The target was a bacterial protein of the TIGR00725 family. Its site was a largely hydrophobic slot between two strands, bordered by helices and loops.

Target sequence: MGPGEKATETDLHNAYQLGKRIALEGWILLTGGRNVGVMDAASKGAKSANGLTLGILPTEKSNSISEAVDIAIFTDMGNARNNINVLTSDVVIACGMGAGTASEIALALKADKQVILWTDDAQSRAFFQKLMPDHVYVADSWESAIATAKKILA

Starting minibinder, 64 residues: PTPDERADEEADPAAEVIERLSRKGLPGLKEIILRRMPPDLRRRTERFLESGNINERIRFIEVN

The predicted pose of the binder on its target:
């Protein structure tokens, strides 16, 4: 794993803390529900604080669901289920940048949702902030992501 | 009051998912989603949908 090994551990730690803090605020953590990466770490973080977790999954049924998901909704829609996640959410926190993350941000903006963008990619930040400046917020830590979410939900 | 207390008292996050999709003009997804639920969750969710009991205090934070 080239660029991601050290950043991957940091990404998992940040996701865990984010999930934990979401639970402490009394919010429900919503993810794609798989047992890998950021989704699993965030769900485990929320469970460490006795939070409720909901997963909306791409499959018909799954043995790859995160053990930390309390409520699983199976869609059999593959990546198309991302729009269900977006439409369900009150706030979207986008961690990192890749095709999947970018597509969910675009869906969120089309649905008039507020997005907290937490990425090291300056070009992506500039692009989305220009595209819809009143819906895109930038975070540089799990603390600032939570603070921004509280402001949005106030 | 805790998330568990809300879940005990008439909240159903799965029903809220379906209600939000319907409000966004996508009610056709309701049956697709319900059909794939485990029977106990489906029955509970359908009960909440029939009652019209919507808990607007639920906040979903998506992390991706």

The binder's C-terminal strand, R59 to N64, paired with the target's backbone at I28 and L30 on one side and D90 to C95 on the other. Two binder helices covered the adjoining surface. All structures and binding outcomes were computed, not measured experimentally.

Round 1 tried R20N in the first helix, where arginine formed a salt bridge with target D90 and hydrogen-bonded to the backbone of T88. The change was predicted to destabilize the complex greatly. No reliable pose emerged, probably because the short, neutral asparagine could not replace those links.

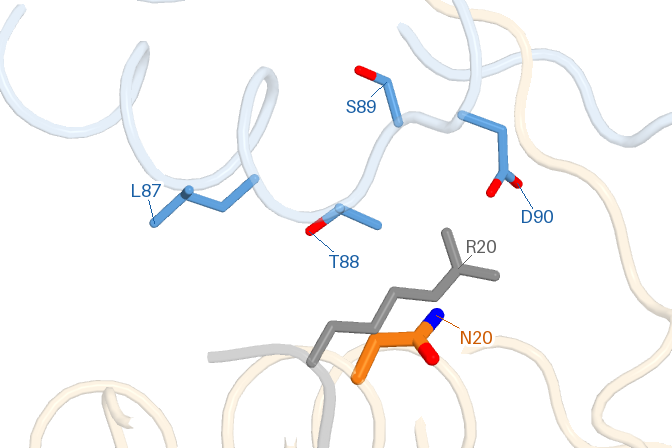
R20N near target L87, T88 and D90, with the old side chain gray, the new one orange and target residues blue. In every panel, a dashed line is a polar contact in that particular model; a bond that most other predictions lack is treated as absent in the text.

Round 2 made P13A, replacing a first-helix proline that rested on target I28 and I71. A large stabilization was predicted, and this became the working design. Alanine only grazed those residues, but binder R6 now reached target L52 and the backbone of N50. Removing proline may have let the helix settle better.

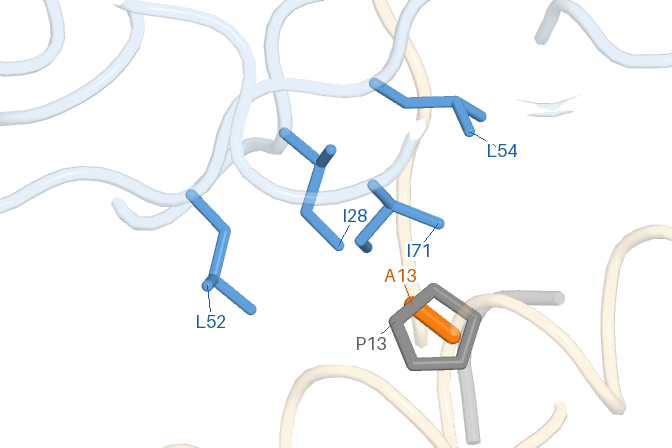
P13A beside target I28, L52, L54 and I71.

Round 3 combined E10D+R36E. Binder E10 lay against target I71 and the like-charged D70, and R36 against target E60 and F74. The pair was predicted to destabilize the complex. Aspartate kept only I71, and glutamate only F74. Shorter reach or repulsion from target E60 could have contributed.

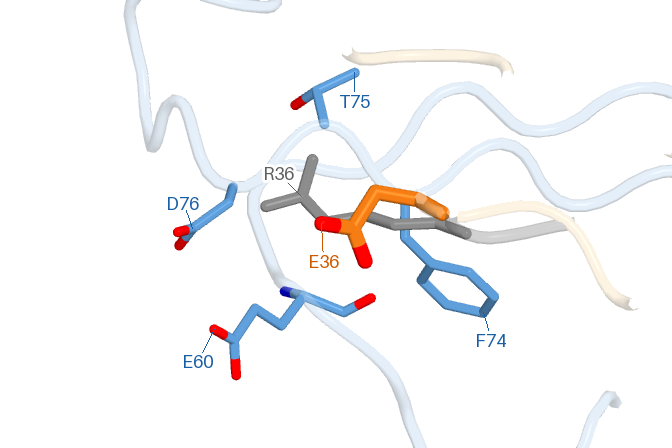
R36E near target E60, F74, T75 and D76.

Round 4 tested R59M at the strand's start, where arginine touched target W27, D90 and L153. The predicted complex was far less stable. The pose shifted, putting methionine against target I22, W27, V91 and I93, the pocket previously held by binder I61. The charged arginine may have kept the strand in register by being hard to bury.

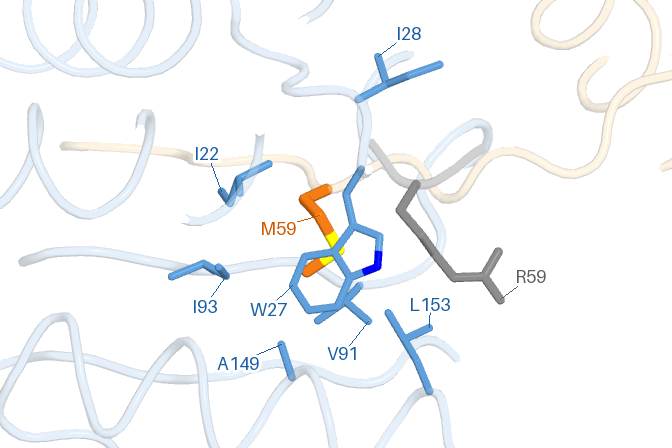
R59M near target I22, W27, V91 and I93, with the old binder laid onto the new pose.

Round 5 made R20N+I61Y, altering both the arginine paired with target D90 and the isoleucine in that pocket. Strong destabilization was predicted, and the binder could not be placed reliably. R20N alone had done the same, so tyrosine's effect remained unknown.

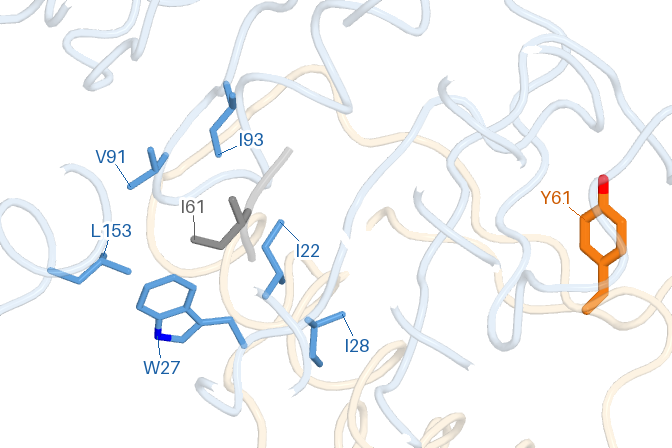
I61Y laid onto the earlier design's pose, near target I22, W27, V91 and I93.

Round 6 introduced I33R+N64E. Binder I33 touched target I73, while N64 hydrogen-bonded to target E104 and nearby backbone. These changes were predicted to destabilize the complex severely. There was no dependable pose to inspect, but a charge beside hydrophobic I73 and an acid beside E104 were both plausible costs.

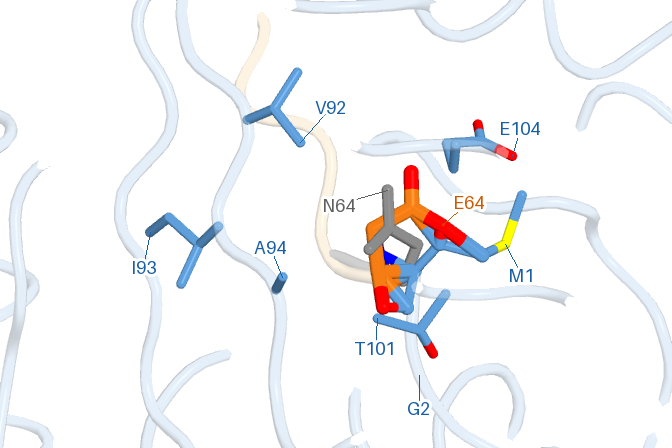
N64E near target M1, I93, A94 and E104.

Round 7 tried R6F+I61L+E62W. Binder R6 contacted target N50 and L52, I61 filled its pocket, and E62 lay on target L30, N85 and V92, near E104. The prediction was a much less stable complex. Phenylalanine found no lasting contact and leucine lost target V91 and I93, while tryptophan spread to T31, N82 and V86. Either the losses or crowding by tryptophan might have been responsible.

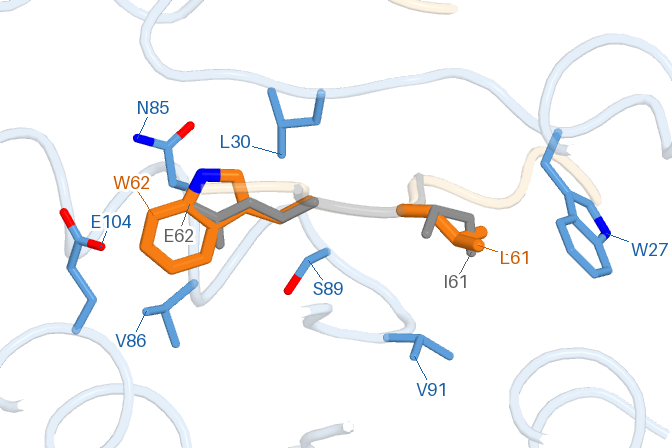
E62W+I61L among target W27, L30, N85, V86 and V91.

Round 8 made E10M+E19L. Binder E10 sat against target D70 and I71, whereas E19 had no persistent partner. The pair was predicted to stabilize the complex and joined the working design. Methionine kept both contacts without the negative charge, and leucine stayed off the target. Relief of repulsion from D70 was a likely reason, though neither change was tested alone.

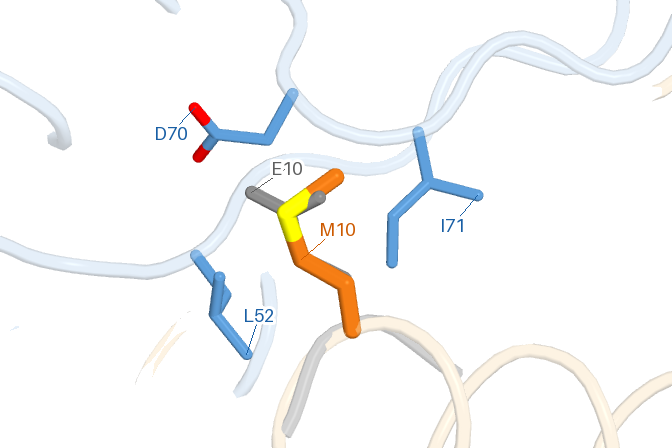
E10M beside target L52, D70 and I71.

Round 9 tested F60H+E62I. Binder F60 rested on target I28, L54 and T88, and E62 on target L30, N85 and V92. Together they were predicted to destabilize the complex greatly. Histidine lost target L54 and touched S89, while isoleucine added V86 and S89. A more polar ring on a hydrophobic surface may have outweighed any benefit from isoleucine.

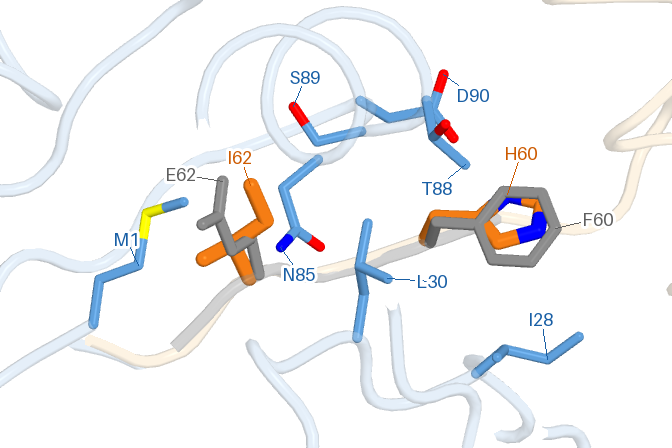
E62I+F60H near target I28, L30, N85 and T88.

Round 10 made M37F at a binder loop position with no regular target contact. Predicted stability was essentially unchanged, and the change was set aside. Phenylalanine reached target I73, apparently adding little by itself.

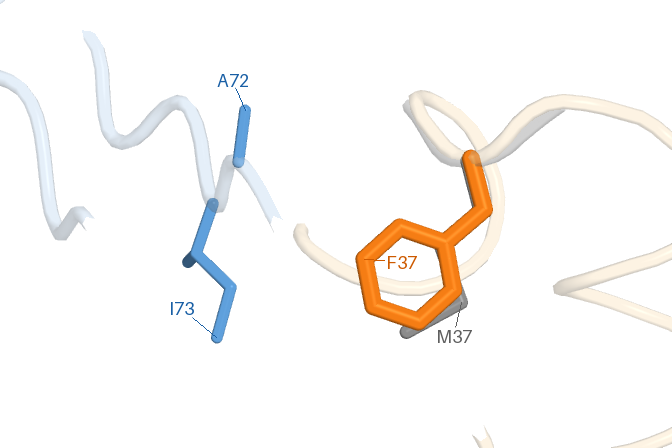
M37F beside target A72 and I73.

Round 11 paired R6W+V17L. Binder R6 touched target L52 and hydrogen-bonded to the N50 backbone, while V17 sat on target I73 and T88. Destabilization was predicted. Tryptophan kept only L52, and leucine traded I73 for target L54, which binder F60 lost. The missing hydrogen bond or competition for L54 might explain the result.

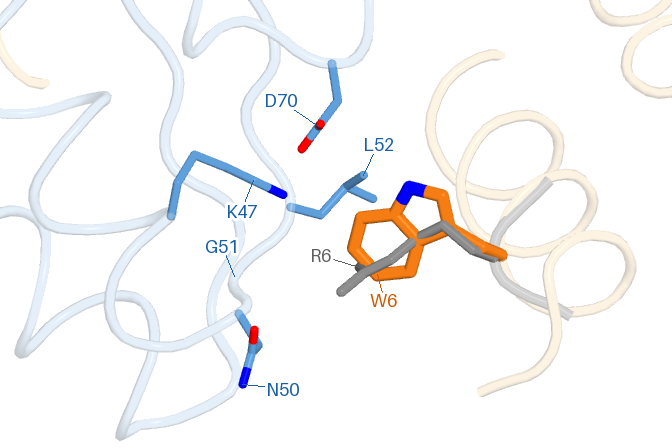
R6W near target K47, N50, G51 and L52.

Round 12 tried I61W in the pocket formed by target I22, W27, V91 and I93. It was predicted to destabilize the complex sharply. Tryptophan kept those contacts and the backbone pairing, and added target L18, I146 and A149. The contacts alone did not explain the loss, though the ring may have been too bulky.

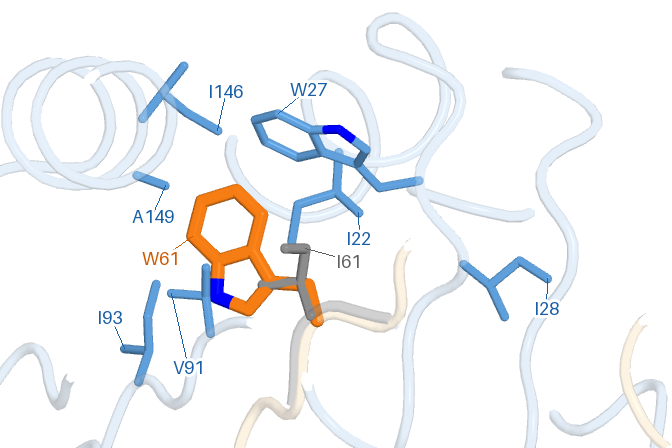
I61W among target I22, W27, I93, I146 and A149.

Round 13 made E9Y+E62M. Binder E9 only brushed target L52, and E62 still lay on target L30, N85 and V92. The complex was predicted to be about as stable as before, so neither was kept. Tyrosine settled on target I28 and L52, and methionine added V86 and E104. Binder R6 lost L52 and F60 lost L54, perhaps offsetting the gains.

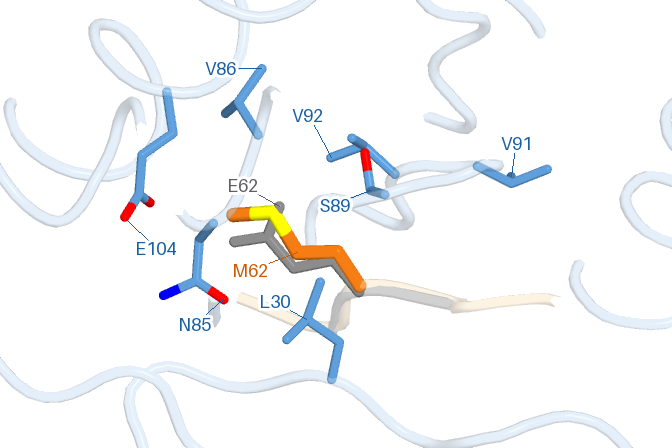
E62M near target L30, N85, V86, V92 and E104.

Round 14 tested M10G, removing the side chain that covered target D70 and I71. This was predicted to destabilize the complex. Glycine scarcely reached target L52 and I71, and its flexibility may also have loosened the helix.

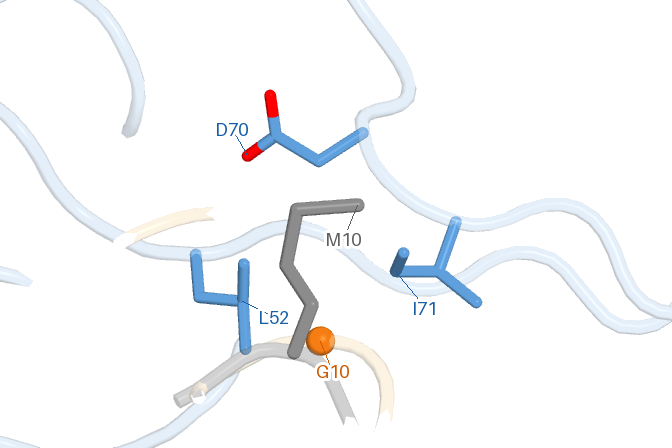
M10G beside target L52, D70 and I71.

Round 15 combined E16L+M37F+E62L. Binder E16 and M37 had no lasting contacts, while E62 touched target L30, N85 and V92 near the acidic E104. Stabilization was predicted, and all three entered the working design. Binder L62 added target T31 and V86, F37 met target I73, and L16 stayed clear. An uncharged fit at 62 and leucine's helix preference at 16 could both have helped; M37F alone had been neutral.

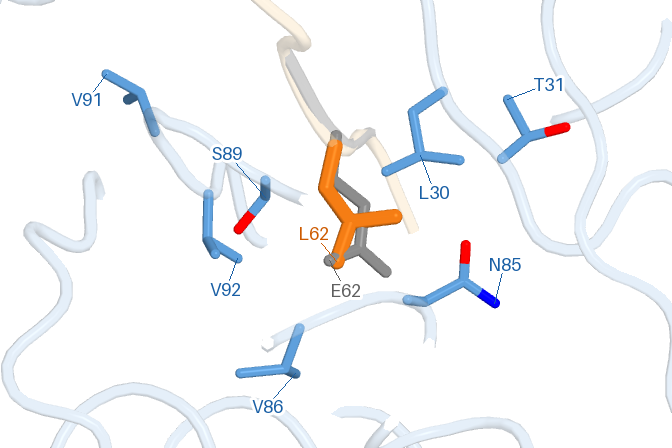
E62L among target L30, T31, N85, V86 and V92.

Round 16 tried L29E+I33W+N64M. Binder L29 and I33 touched target I84 and I73 respectively, and N64 hydrogen-bonded to target E104. The set was predicted to destabilize the complex. Glutamate lost contact, tryptophan moved to target M77 and I84, and methionine lay against V92, A94, E104 and I105 without that hydrogen bond. The new packing apparently did not repay the losses.

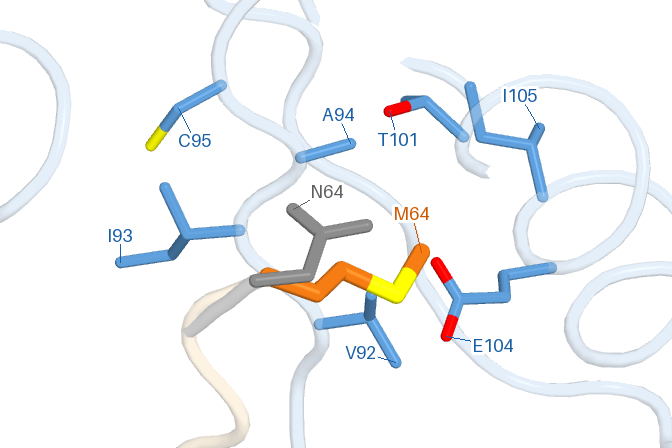
N64M near target V92, A94, E104 and I105.

Round 17 made R36G in the second helix, where arginine touched target E60 and hydrogen-bonded to the backbone of F74 and T75. Predicted stability hardly moved, and the working design kept arginine. Glycine only skimmed F74, suggesting that those polar contacts contributed little.

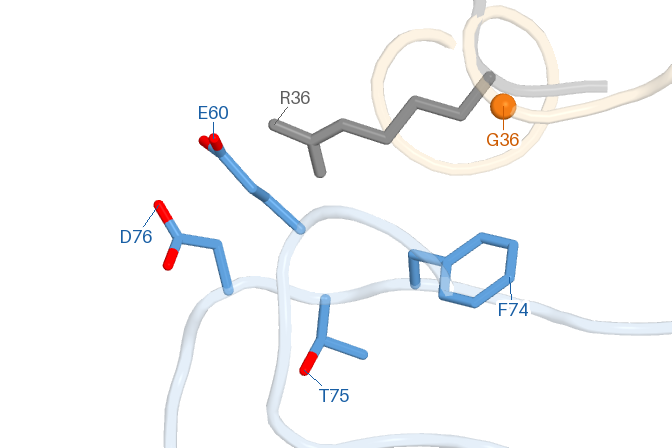
R36G near target E60, F74, T75 and D76.

Round 18 tested A14Y+L62A. Binder A14 grazed target I71, while L62 nestled among target L30, T31, N85, V86 and V92. A large destabilization was predicted. Tyrosine engaged target I71, I73 and the A72 backbone, but alanine kept only L30 and V92, and binder F37 lost I73. An underfilled pocket was a likely cause, though tyrosine may also have displaced F37.

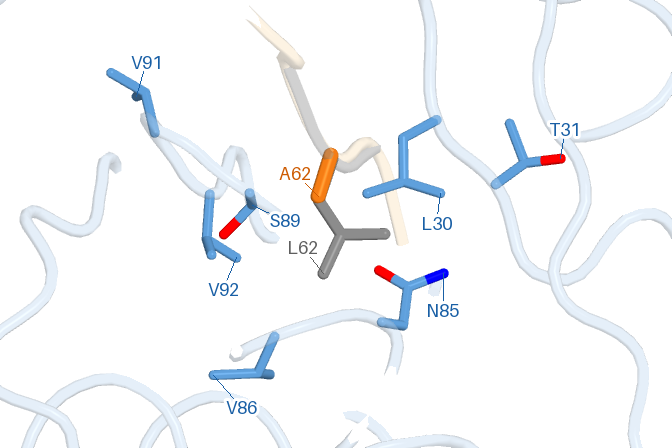
L62A among target L30, T31, N85, V86 and V92.

The best design overall came from round 15 and carried E10M+P13A+E16L+E19L+M37F+E62L. Its complex was predicted to be far more stable than the starting one, with a confidently modelled interface.

Final sequence: PTPDERADEMADAAALVILRLSRKGLPGLKEIILRRFPPDLRRRTERFLESGNINERIRFILVN

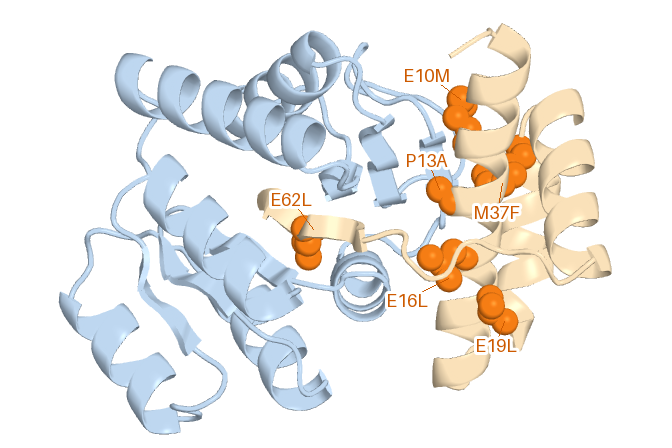
The whole final complex, with the target pale blue, the binder pale orange and side chains that differ from the start as orange spheres.

The predictions favored a binder strand paired with the target along both edges, with arginine at 59 apparently holding the register and isoleucine, rather than tryptophan, at 61. Combined changes also pointed, less certainly, to phenylalanine at 60, leucine at 62 and asparagine at 64 facing target E104.

On the binder's helices, they favored arginine at 20 for target D90, alanine over proline at 13, and methionine over glycine at 10. Hydrophobic V17, L29 and I33 and the hydrogen-bonding R6 appeared worth keeping, though none was changed alone, while R36 was dispensable. The features to avoid were acids facing target D70 or E104, charges on hydrophobic patches, and side chains too large or too small for the pockets along the strand.